# Fitting a nanobody to a WYL domain-containing protein

The starting design, a 125-residue nanobody, had no dependable modelled position on its target, a WYL domain-containing protein from Bacillaceae. All structures and binding effects here came from computation rather than measurement.

Target: MNKLLLQSINQQKRLYIIYLSNTNQITKRMIRVIRINEDRVLAYCYFKQKFRIFKLENILAVEPVREHFGA

Starting nanobody: DVQLVESGGGSVQAGGSLRLSCAASGKTSSIIVMGWFRQAPGKEREGVAAGDTITGITYYADSVKGRFTVSLDNAENTVYLQMNSLKPEDTALYYCAALTLLDFLTSEEDPDYYWGQGTQVTVSS

Backbone model:
Amino acid sequence: MNKLLLQSINQQKRLYIIYLSNTNQITKRMIRVIRINEDRVLAYCYFKQKFRIFKLENILAVEPVREHFGA
Amino acid sequence: DVQLVESGGGSVQAGGSLRLSCAASGKTSSIIVMGWFRQAPGKEREGVAAGDTITGITYYADSVKGRFTVSLDNAENTVYLQMNSLKPEDTALYYCAALTLLDFLTSEEDPDYYWGQGTQVTVSS
């Protein structure tokens, strides 16, 4: 999980995450990570078109977005 | 406390350019991201572009990538938005926003941004 988050920062790549929201709903989000610390991630959320903060413990899965077609 | 003041809005024809500025004052050393949001009539406020004040890495919405450039002047605590190839759908009230380290460390999902007053950009066809 942390390797993909760091790659999103270093390579400016988008990720899909499966996130357990603060209302206990499982949601899918498309993000680009800006910053990560020990317990949370600051990211741009493409579906909401704003910067959001995600707790690492609530990120259930991470998958890279295949952006080759966008380059 | 952080205060943000935008300038540079106005009216242009499609294909034209504008440059927005936003100067931050107050506890500016705590700012970790500065950026731009916009809100068109009848729509929700959406993120446009932002920069990390520490690393200088920039981020763009897909709708503006390649046309807009955000830049940061950390010495002046100022963020700029160069808007080129403007389209009528870019018409909106543009807001400067800042996120602090404390908000990053203590918030979940929707952080409390500091906001400017907004500057109007109007693109006529």

Numbering runs sequentially along each chain, and CDR1 to CDR3 are the nanobody's binding loops. Each variant was compared with the working design, the best so far.

## Glutamate 109 to glutamine

This swap removed the charge from the binder's Glu109, in CDR3, which had no reliable contacts. Predicted binding was essentially unchanged. The nanobody remained unsettled, and the starting design stayed.

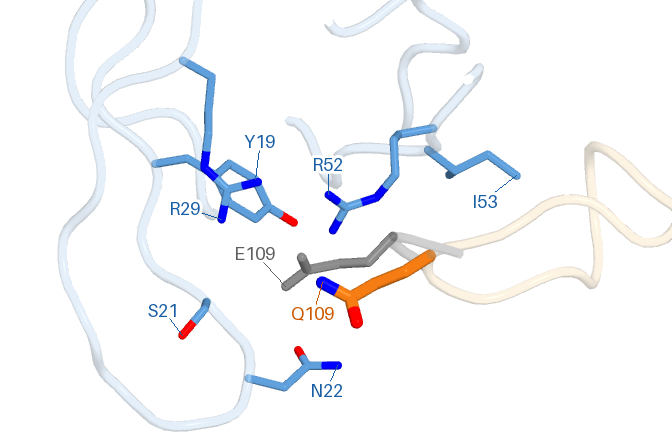
Glutamate 109 to glutamine near target Arg29, Arg52 and Ile53, with the old side chain gray, the new orange and target residues blue. Dashes in these pictures mark polar contacts in a single prediction; a bond that most other predictions lack is treated as absent in the text.

## Valine 33 to isoleucine, leucine 99 to serine, serine 107 to leucine

One swap fell in CDR1 and two in CDR3, all at positions without established contacts. Predicted binding weakened, and they were dropped. With the placement still uncertain, no contact explained why.

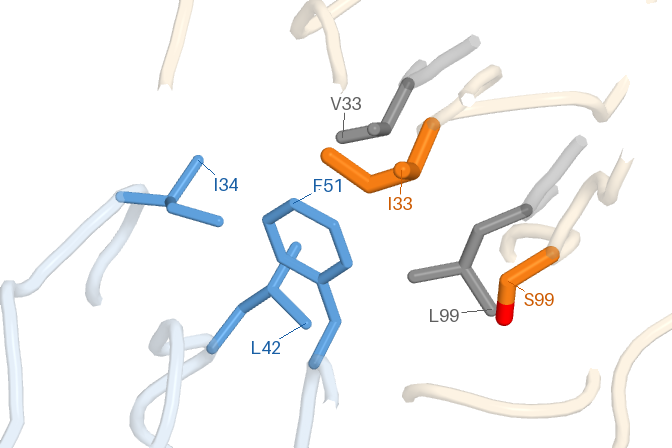
Valine 33 to isoleucine and leucine 99 to serine, with target Ile34, Leu42 and Phe51.

## Serine 107 to methionine

The binder's Ser107, still without a known partner, became longer and hydrophobic. Predicted binding held about level. The backbone of Met107 hydrogen-bonded to target Arg40, but that bond needs no particular side chain, and serine stayed.

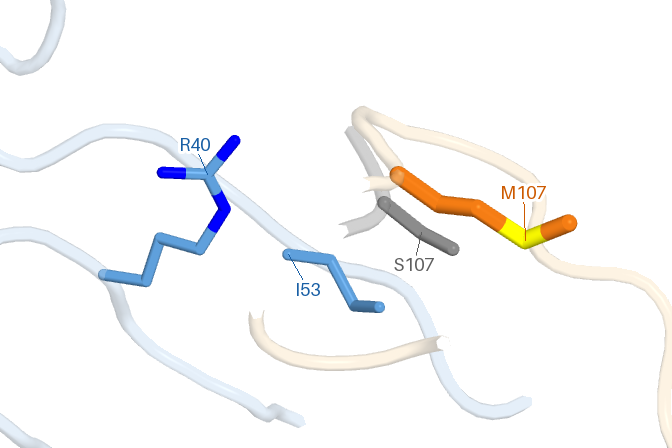
Serine 107 to methionine, with target Arg40 and Ile53.

## Valine 33 to leucine, isoleucine 54 to arginine, aspartate 112 to tyrosine

Each loop received one swap, none at a position with trustworthy contacts. Predicted binding became far stronger, and this became the working design.

Leu33 nestled against target Ile34 and Phe51, a plausible hydrophobic match. Arg54 lay against target Arg35 despite their shared positive charge, while Tyr112 made no lasting contact. Since the swaps came together, none could claim the credit alone.

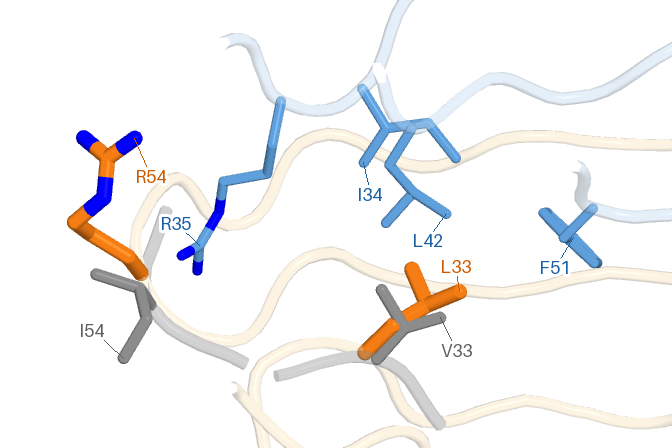
Valine 33 to leucine and isoleucine 54 to arginine, with target Ile34, Arg35, Leu42 and Phe51.

## Aspartate 52 to proline

In CDR2, Asp52 had rested on target Ile34 and formed a salt bridge with target Arg35. With proline, predicted binding was much weaker, and the swap was discarded. The nanobody lost its defined position, probably because proline removed the charge pair and constrained the backbone.

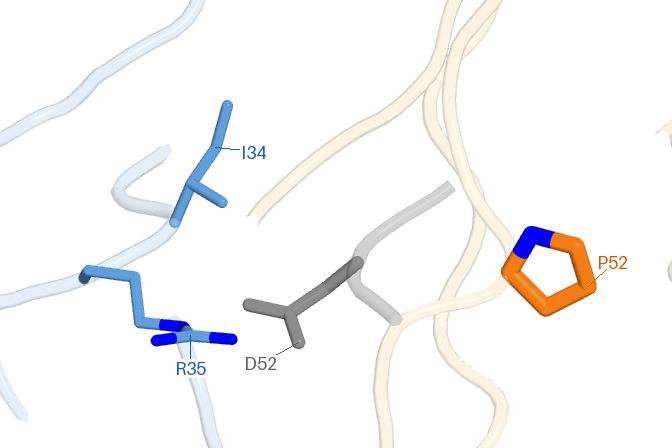
Aspartate 52 to proline, laid onto the earlier design's pose, with target Ile34 and Arg35.

## Threonine 53 to tyrosine

Next door, the binder's Thr53 had only grazed target Arg35. Predicted binding fell sharply, so threonine remained. Tyr53 found no steady partner, and binder Phe104 lost its packing on Arg35, suggesting that the bulky ring disturbed the arrangement around that arginine.

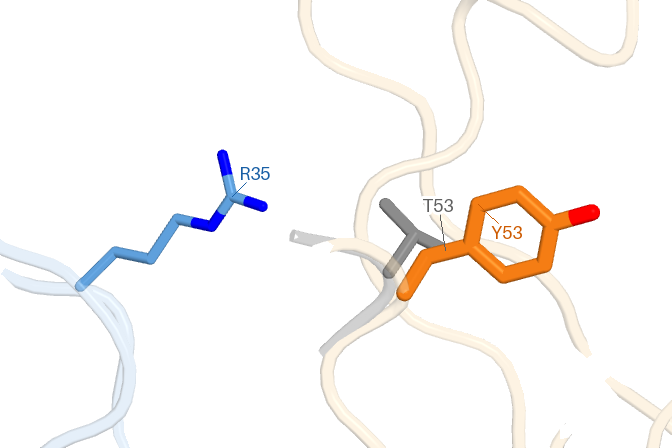
Threonine 53 to tyrosine, with target Arg35.

## Aspartate 103 to tyrosine

Asp103, in CDR3, had just brushed target Ile53. The variant showed stronger predicted binding and became the working design. Tyr103 touched Ile53 just as lightly, and binder Glu109 lost its salt bridge with target Arg52, so the contacts left the gain unexplained.

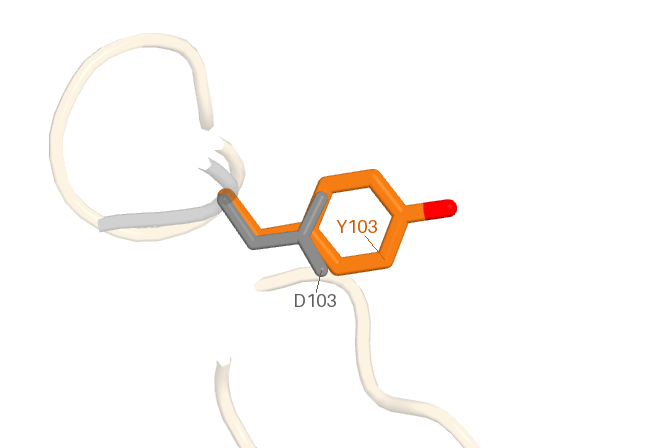
Aspartate 103 to tyrosine, with no target residue close enough to draw.

## Threonine 100 to serine

This swap took one methyl group from CDR3's Thr100, which had no steady target contact. Predicted binding was far weaker, and threonine stayed. The model no longer placed the nanobody reliably; perhaps the branched side chain had supported the loop's shape.

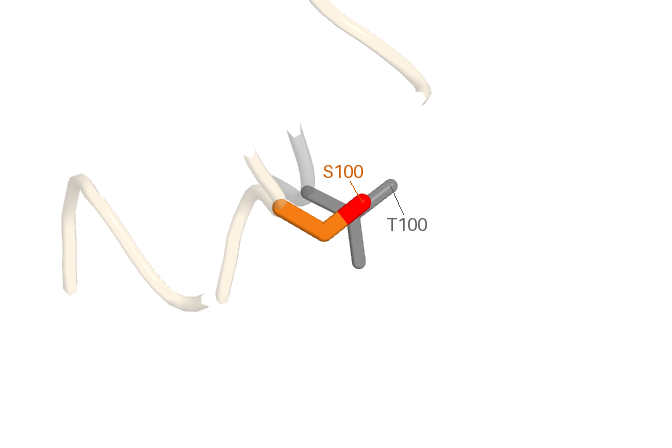
Threonine 100 to serine, with no target residue close enough to draw.

## Isoleucine 57 to threonine

Ile57, in CDR2, had leaned on target Gln12. A large drop in predicted binding ruled the swap out. Thr57 still met Gln12, and binder Glu109 regained its bridge to target Arg52, but binder Phe104 came away from target Arg35. The larger, nonpolar isoleucine may have seated the interface better.

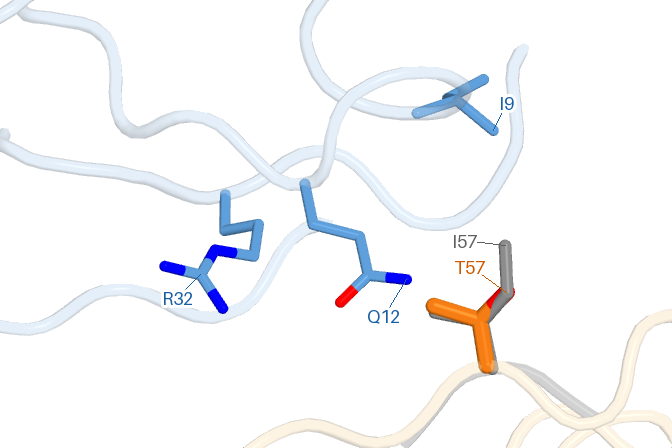
Isoleucine 57 to threonine, with target Ile9, Gln12 and Arg32.

## Tyrosine 113 to tryptophan

Late in CDR3, Tyr113 had scarcely reached target Phe51. Predicted binding strengthened, and the swap joined the working design. Trp113 packed against Phe51, its broader ring presumably covering more of that hydrophobic surface. The backbone of binder Ile32 also gained a hydrogen bond to target Arg35.

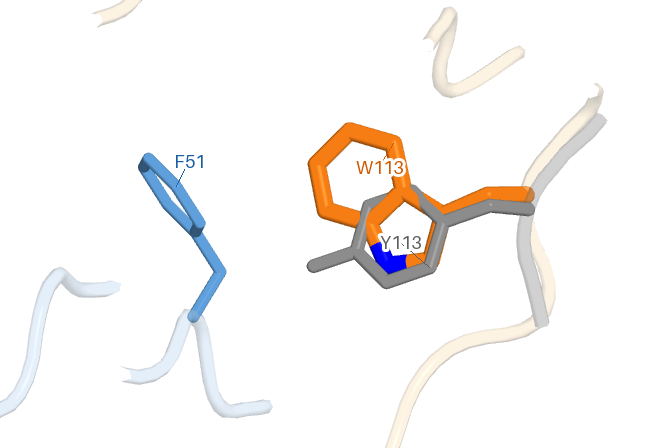
Tyrosine 113 to tryptophan, with target Phe51.

## Leucine 105 to isoleucine

Leu105, in CDR3, had hydrogen-bonded through its backbone to target Arg40. Its isomer gave much weaker predicted binding and was set aside.

Ile105 held no steady contact, and the interface rearranged. Binder Tyr59 gained packing on target Tyr44 and Phe51, and binder Asp62 a backbone hydrogen bond to target Gln49. However, binder Ile32, Phe37 and Glu44 lost their links to target Arg35, Phe51 and Lys50, respectively. Branching next to the backbone may have altered the loop's shape.

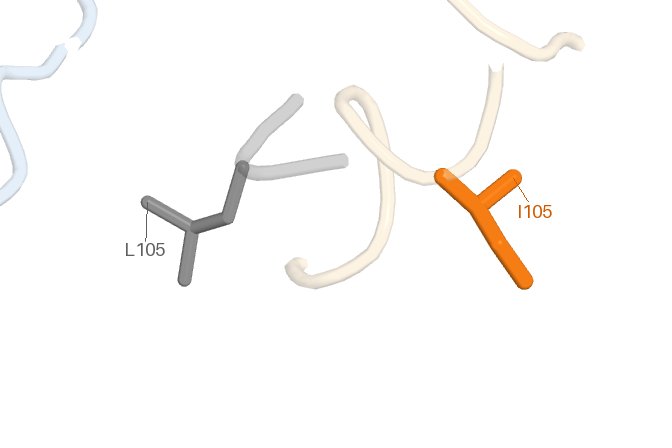
Leucine 105 to isoleucine, with the old binder laid onto the new pose and no target residue close enough to draw.

## Arginine 54 to glutamate

This swap reversed the charge of the binder's Arg54, which had lain against target Arg35. Predicted binding came out stronger, and glutamate was carried forward. Glu54 formed a salt bridge with Arg35, so relief of like-charge repulsion likely contributed.

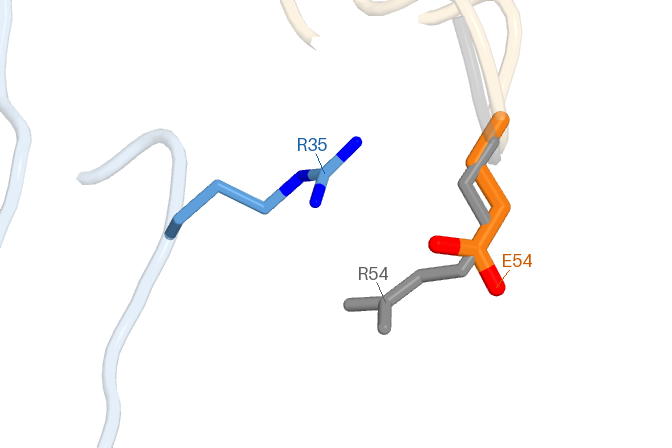
Arginine 54 to glutamate, with target Arg35.

## Tyrosine 59 to leucine, serine 107 to glutamate, aspartate 110 to tyrosine

Tyr59, in CDR2, had packed on target Arg32 and Ile34 and hydrogen-bonded to the backbone of target Val33. In CDR3, Ser107's backbone had bonded to target Arg40, and Asp110 had skimmed target Phe51 and Arg52.

Together the swaps weakened predicted binding greatly, and none was kept. No reliable placement survived. Losing tyrosine's ring and hydroxyl was a plausible cause, though not an isolated one.

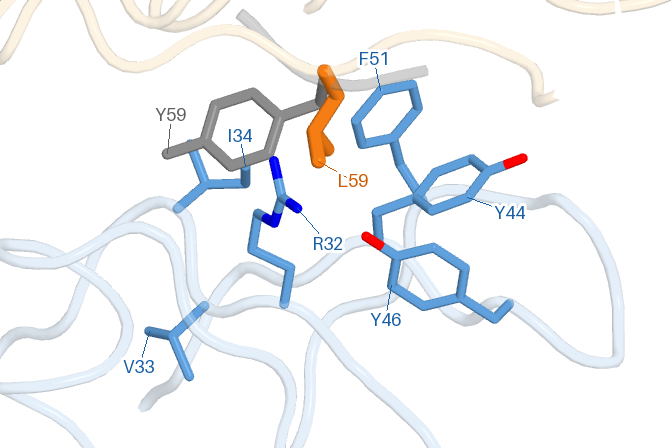
Tyrosine 59 to leucine, with target Arg32, Val33, Ile34, Tyr44, Tyr46 and Phe51.

## Leucine 33 to proline

The binder's Leu33 had sat against target Ile34 and Phe51. Proline left predicted binding far weaker, so leucine stayed. The nanobody became unsettled, perhaps because proline both shortened the side chain and restricted the CDR1 backbone.

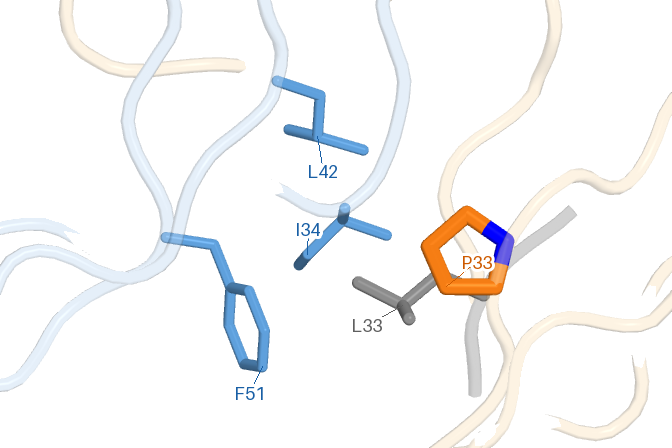
Leucine 33 to proline, with target Ile34, Leu42 and Phe51.

## Glutamate 54 to threonine

The binder's Glu54 had paired with target Arg35. Predicted binding hardly moved, and the working design kept glutamate. Thr54 hydrogen-bonded to the same arginine, suggesting that the earlier gain owed more to removing a positive charge than to adding a negative one.

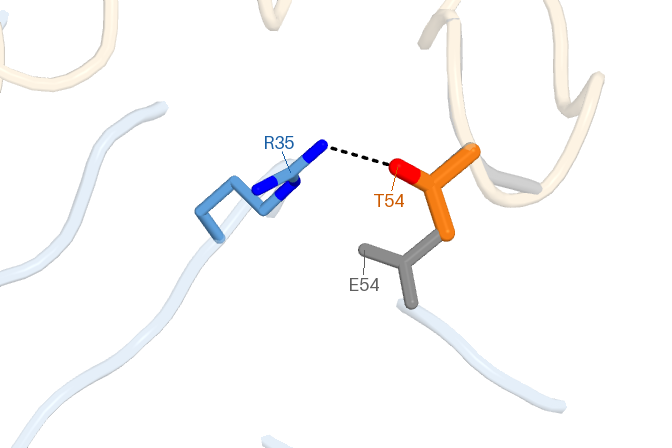
Glutamate 54 to threonine, with target Arg35.

## Tyrosine 59 to isoleucine, phenylalanine 104 to proline, tryptophan 113 to methionine

Three binder aromatics changed together. Tyr59 had engaged target Arg32, Val33 and Ile34, and Trp113 had covered target Phe51. Phe104, in CDR3, had packed on target Arg35, Asn37, Arg40, Leu42 and Ile53, with a backbone bond to Arg40.

Predicted binding was much weaker, and the variant was abandoned. Its placement became uncertain, probably through lost packing, although the three effects could not be separated.

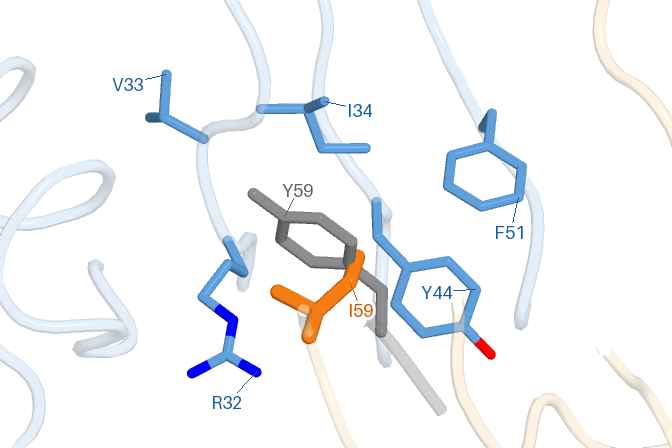
Tyrosine 59 to isoleucine, with target Arg32, Val33, Ile34, Tyr44 and Phe51.

## The best design and what this target wants

The best design carried Leu33, Glu54, Tyr103, Tyr112 and Trp113. Its predicted binding was far stronger than the start's, with a confidently modelled interface lying mainly on the target's strands.

Best design: DVQLVESGGGSVQAGGSLRLSCAASGKTSSIILMGWFRQAPGKEREGVAAGDTETGITYYADSVKGRFTVSLDNAENTVYLQMNSLKPEDTALYYCAALTLLYFLTSEEDPYWYWGQGTQVTVSS

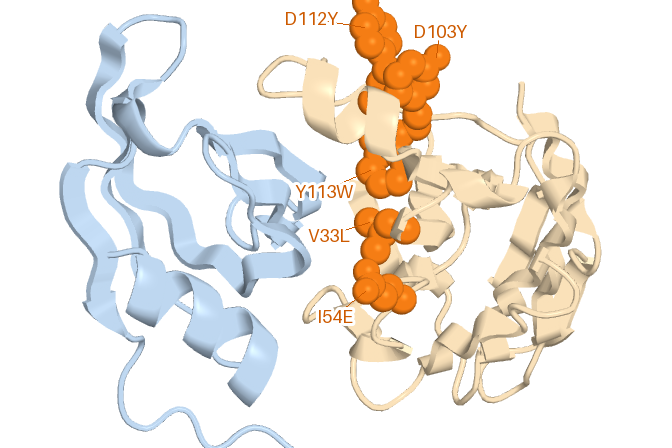
The whole final complex, with the target pale blue, the binder pale orange and side chains that differ from the start as orange spheres.

The predictions favored hydrophobic cover for target Ile34, Leu42, Phe51 and Ile53, supplied by binder Leu33, Leu99, Phe104, Pro111 and Trp113, with framework Phe37. Tyr59 added an aromatic ring and a hydrogen bond, while Ile57 was preferred to threonine against target Gln12.

Around that patch, the models favored acidic partners for the target's positive charges. Binder Asp52 and Glu54 met Arg35, Glu109 met Arg29 and Arg52, and framework Glu44 and Asp62 met Lys50 and Arg14, respectively. At position 54, neutral, polar threonine served about equally well. Target Arg40 was held by the CDR3 backbone at 104, 105 and 107.

The predictions argued against arginine at binder position 54, proline at 33 or 52, tyrosine at 53, and stripping several interface aromatics together. They also favored leaving Thr100 and Leu105 alone, since even conservative swaps there sharply weakened predicted binding.